Scientist: The target is a nuclear transport factor 2 family protein from Nocardia: MSEPERTRHLYADLQHFYAAQMRLLDDGFAEEWAATFEPDGSLVQSHRSSARKGRADIADGLRRTVERLRASGTVRRHWIGNITIENDSAAADVIHTRYYALIVESDGEQAPRVHLSADIRDQLVPDRHTWLVRERTITHDPVPTTTPGK

The starting minibinder is: GAEDEARIERLEVLLWYSRSILRRDPEKRDLALAAIALAERALDAARRGDTSGLREAVDTVQPIVNNYWDHQAQ

Colleague: All structures and effects here are computed, with outcomes taken from interface scores rather than experiments.

Scientist: What happens with E to K at position 12 and Y to A at position 17, in the binder's first helix?

Colleague: That variant ranks far worse, with no reliable pose. E12 has no steady target contact, but Y17 hydrogen bonds to the target's S46 and H140 and packs against H47 and V143. Losing that ring is the likelier cause, though the mutations come together.

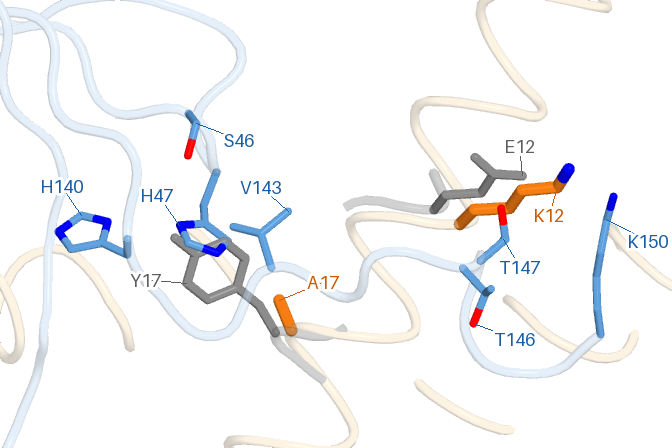
Y17A and E12K near target S46, H47, H140 and V143, with old side chains gray, new ones orange and target residues blue. Here and below, any dashes link polar atoms that lie close in one sampled model; the text follows the consensus of the predictions, so the two can differ.

Scientist: And W to V at position 69 with A to K at position 73, in the third helix?

Colleague: The predicted effect is strongly negative, and the binder cannot be placed confidently. W69 rests on the target's H47 and L116, while A73 sits against H140 and bonds through its backbone to Q45. Valine may be too small, lysine too long, or both.

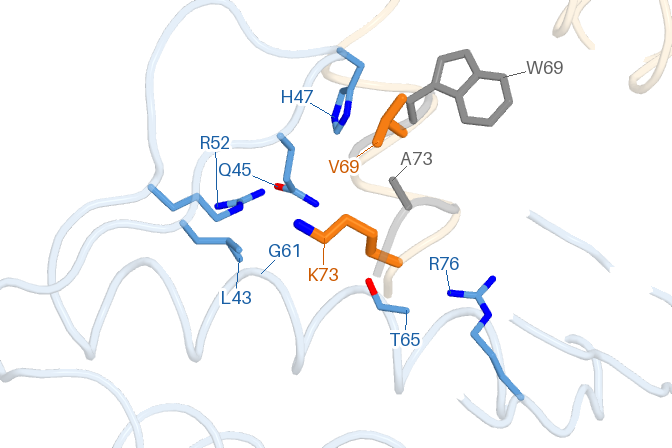
A73K and W69V laid onto the earlier design's pose, near target Q45, H47 and T65.

Scientist: What about N to I at position 66?

Colleague: It ranks far worse, again without a trustworthy pose. N66, in the third helix, only grazes the target's H47 and R48, so its contacts don't explain the drop.

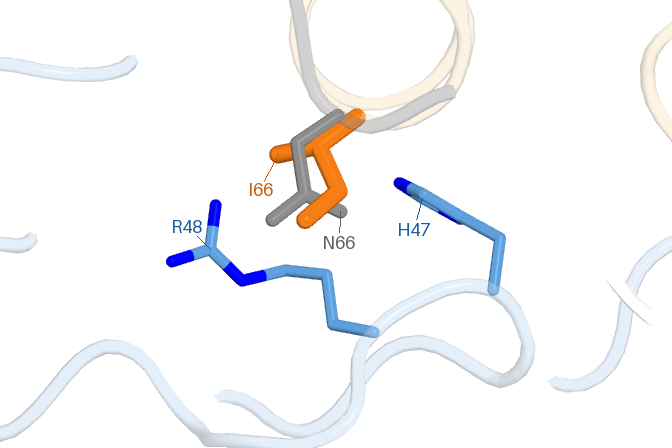
N66I beside target H47 and R48.

Scientist: How does Q to F at position 74, the binder's last residue, fare?

Colleague: Predicted affinity is higher. Glutamine only brushes a target pocket, whereas phenylalanine packs against W33, L43, Q45, R52, G61, L62 and T65 there, and its backbone bonds to R76. Burying a ring among those aromatic and aliphatic groups probably supplies the gain. This variant becomes the template.

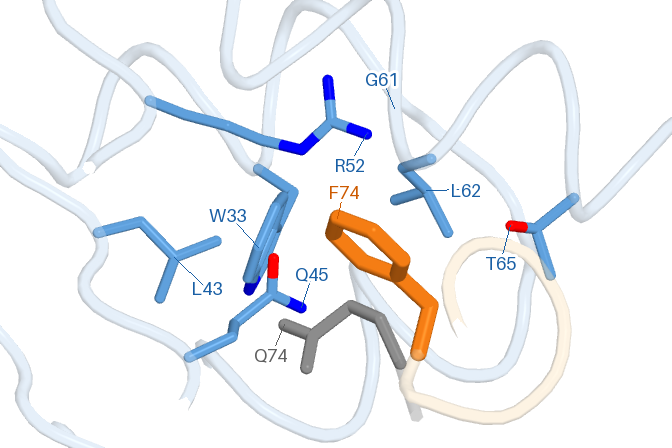
Q74F among target W33, L43, Q45, R52, G61, L62 and T65.

Scientist: And F to S at that position?

Colleague: It is inferior by the score. Serine keeps the backbone bond to the target's R76 but packs only on T65, presumably leaving the pocket largely empty. F74 stays.

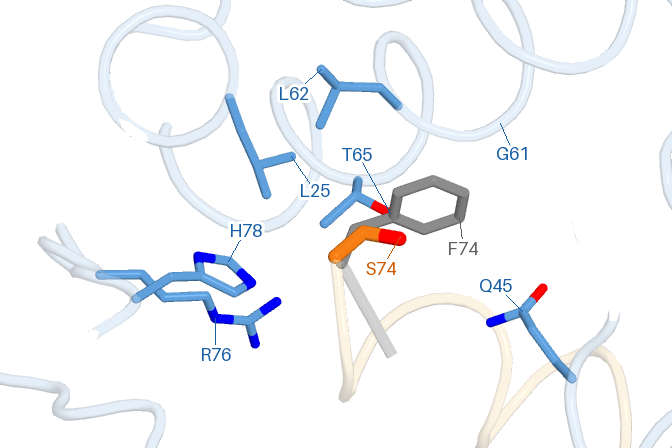
F74S near target L62, T65 and R76.

Scientist: What about H to L at position 71 with F to Q at position 74?

Colleague: The pair ranks far worse. Leucine, in the third helix, packs on the target's T65 and R68 but cannot make histidine's hydrogen bond to R68. Glutamine reaches L62 and T65 yet loses W33 and L43. Since Q74 already ranks below F74, that reversal probably contributes, while leucine's share is unclear.

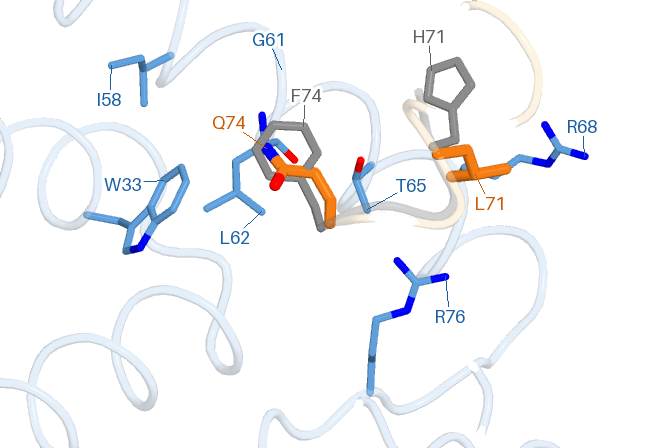
F74Q and H71L near target W33, L62, T65 and R68.

Scientist: Suppose H to L at position 71 comes with A to G at position 73?

Colleague: That is expected to hurt badly. The pose shifts: L71 leaves the target's R68 and R76 for I103, L116 and I138, and G73 forms a backbone bond with L62. Flexible glycine may loosen the helix end, but neither mutation is isolated. The template is unchanged.

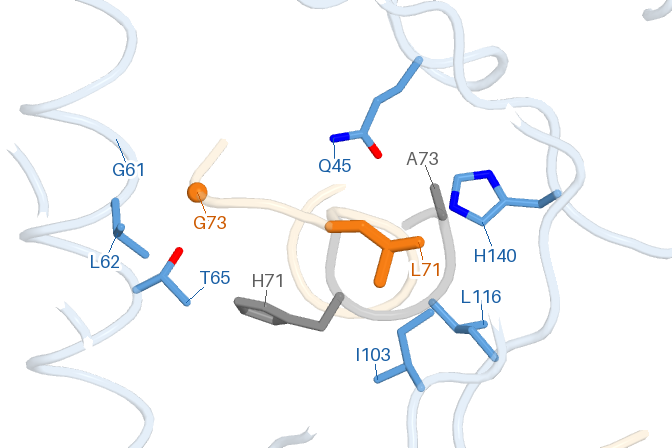
H71L and A73G with the old binder laid onto the new pose, near target L62, I103 and L116.

Scientist: What does Y to S at position 17 do?

Colleague: Predicted affinity is much lower. Serine still touches the target's H47 and bonds to its backbone, but loses S46 and H140. A hydroxyl alone apparently cannot replace the tyrosine ring that spans these residues.

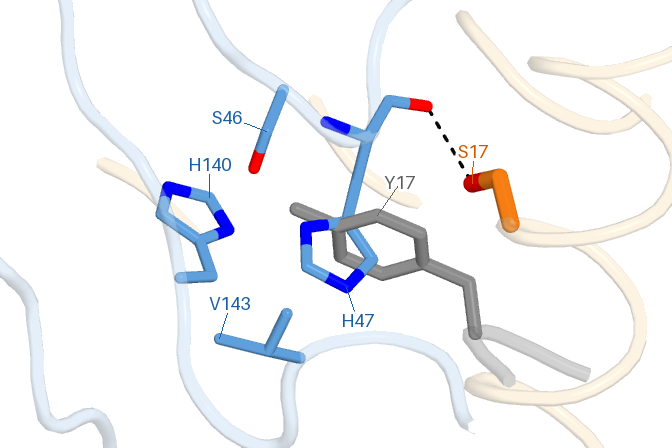
Y17S near target S46, H47 and H140.

Scientist: And R to Q at position 24, in the first helix?

Colleague: The variant ranks worse. Arginine hydrogen bonds to both the backbone and side chain of the target's H115. The shorter glutamine hardly reaches it, which suggests that length matters here.

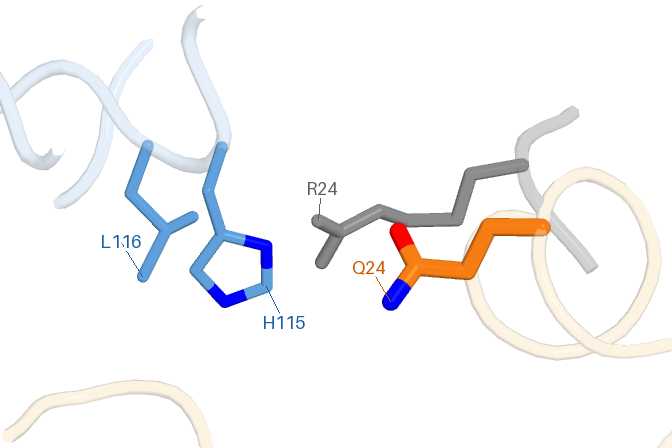
R24Q beside target H115 and L116.

Scientist: How about F to H at position 74?

Colleague: The predicted effect is negative. Histidine keeps the target's W33, L62 and T65, but loses other pocket contacts, including L43, and the backbone bond to R76. A smaller, more polar ring seems to suit this pocket less well.

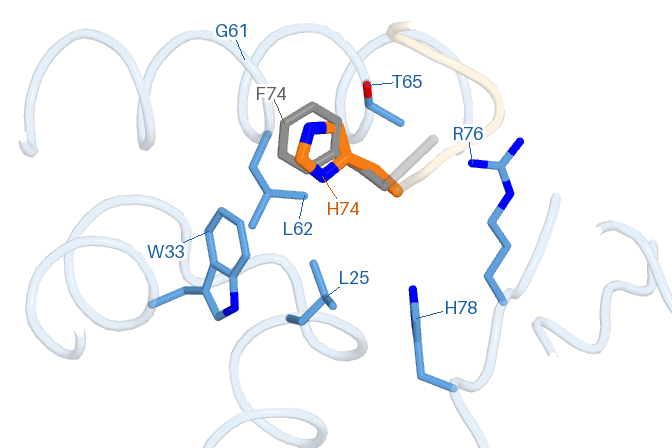
F74H among target W33, L62, T65 and R76.

Scientist: What comes of W to I at position 16, in the first helix?

Colleague: It is superior by the score. Isoleucine keeps tryptophan's packing on the target's P142 and P144 but gives up V143. The binder's Y17 now packs on P142 and bonds to the backbone of H140 instead of its side chain, losing its bond to H47. A compact hydrophobic residue may fit the prolines more comfortably, though these trades don't clearly explain the gain. I16 joins the template.

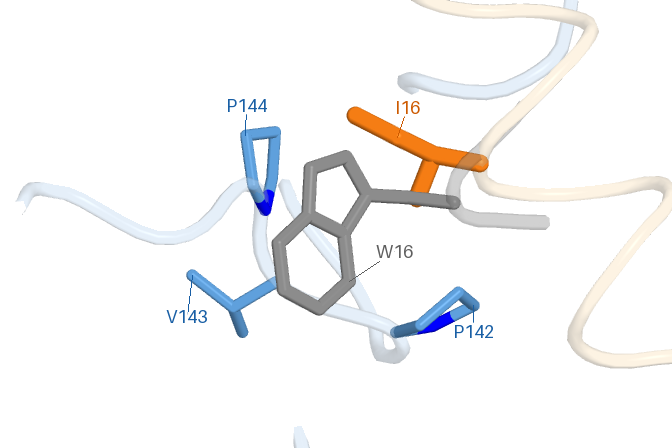
W16I against target P142, V143 and P144.

Scientist: And Y to T at position 17 with Q to E at position 72?

Colleague: Together they rank far worse, and no dependable pose emerges. Threonine lacks the ring that covers the target's S46, H47, H140 and P142. Glutamate adds a charge where Q72, in the third helix, bonds to and packs on H115. The serine variant suggests that losing tyrosine could suffice, so glutamate's effect is unknown.

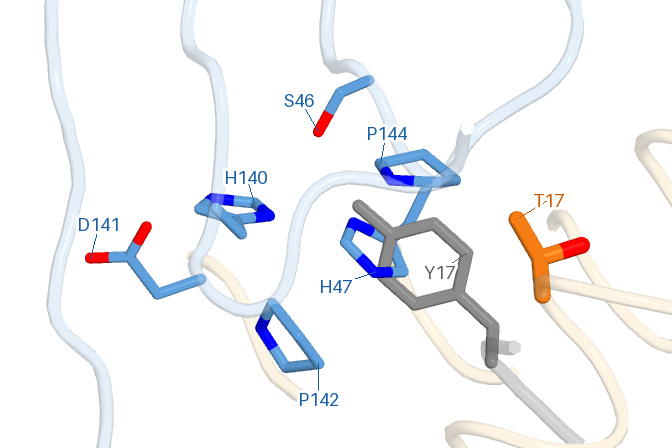
Y17T near target S46, H47, H140 and P142.

Scientist: What about H to F at position 71 with Q to H at position 72?

Colleague: These are expected to help. F71 gives up the hydrogen bond to the target's R68 but packs across T65, R68 and L69, while H72 preserves glutamine's contacts with H115. The binder's F74 also gains packing on L25, and its backbone bond moves from R76 to H78. Broader hydrophobic contact is a plausible reason, but neither mutation can take the credit alone. Both enter the template.

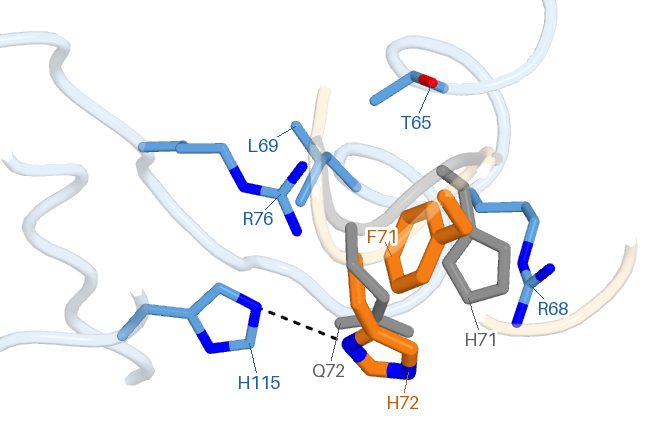
H71F and Q72H near target T65, R68, L69, R76 and H115.

Scientist: How does D to P at position 70 fare?

Colleague: Predicted affinity falls sharply. Aspartate forms salt bridges with the target's R48 and R52 and hydrogen bonds to H47. Proline makes only glancing contact, and the pose shifts. It lacks both the charge and a backbone NH, so it probably costs those bonds and distorts the third helix.

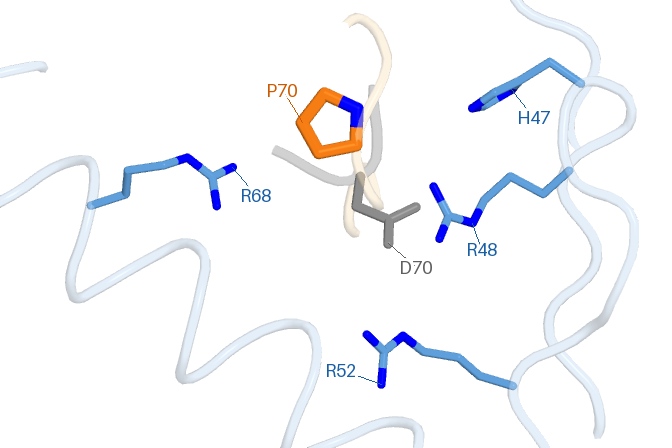
D70P near target H47, R48 and R52.

Scientist: And E to M at position 9?

Colleague: The ranking is essentially unchanged. Neither residue makes steady contact with the target from this spot in the first helix, so the template keeps E9.

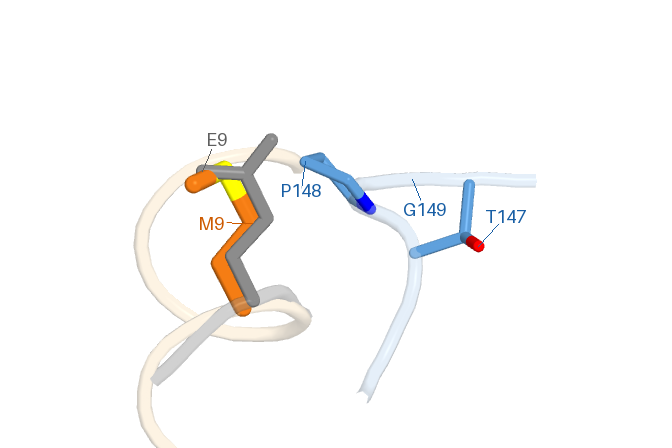
E9M with target T147, P148 and G149.

Scientist: What about R to H at position 10, next door?

Colleague: It is far inferior by the score. Histidine still packs on the target's S49 but loses arginine's hydrogen bond to the R48 backbone, probably because it is too short.

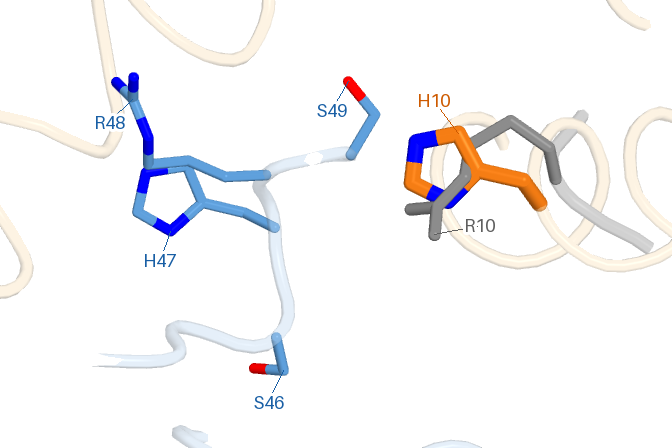
R10H near target S46, H47, R48 and S49.

Scientist: Which design is best overall?

Colleague: The template carrying I16, F71, H72 and F74, which ranks far better than the start and has a confidently predicted interface: GAEDEARIERLEVLLIYSRSILRRDPEKRDLALAAIALAERALDAARRGDTSGLREAVDTVQPIVNNYWDFHAF

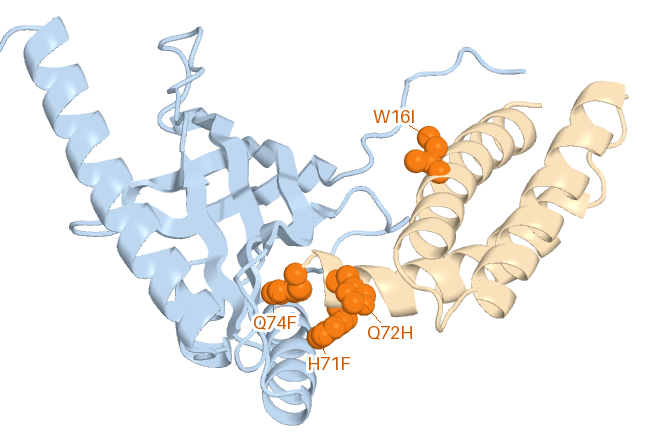
The final complex, with the target pale blue, the binder pale orange and side chains that differ from the start as orange spheres.

Scientist: So what does this target want from a binder?

Colleague: The predictions favor a large nonpolar ring at binder position 74, filling the target's pocket around L25, W33, L43 and L62. They favor tyrosine at 17 across the target's S46, H47 and H140, and aspartate at 70 facing R48 and R52. Long arginines at 10 and 24 reach the target's R48 backbone and H115, and isoleucine at 16 suits P142 and P144.

The binder's F71 and H72 are favored as a pair, with the nonpolar ring on the target's T65, R68 and L69 and the hydrogen-bonding one on H115. W69 and A73 are worth keeping, though they are only changed alongside other positions.

The predictions disfavor small residues at binder position 17, polar ones at 74, shorter ones at 10 and 24, proline at 70, and isoleucine at 66, even though that position has little contact with the target.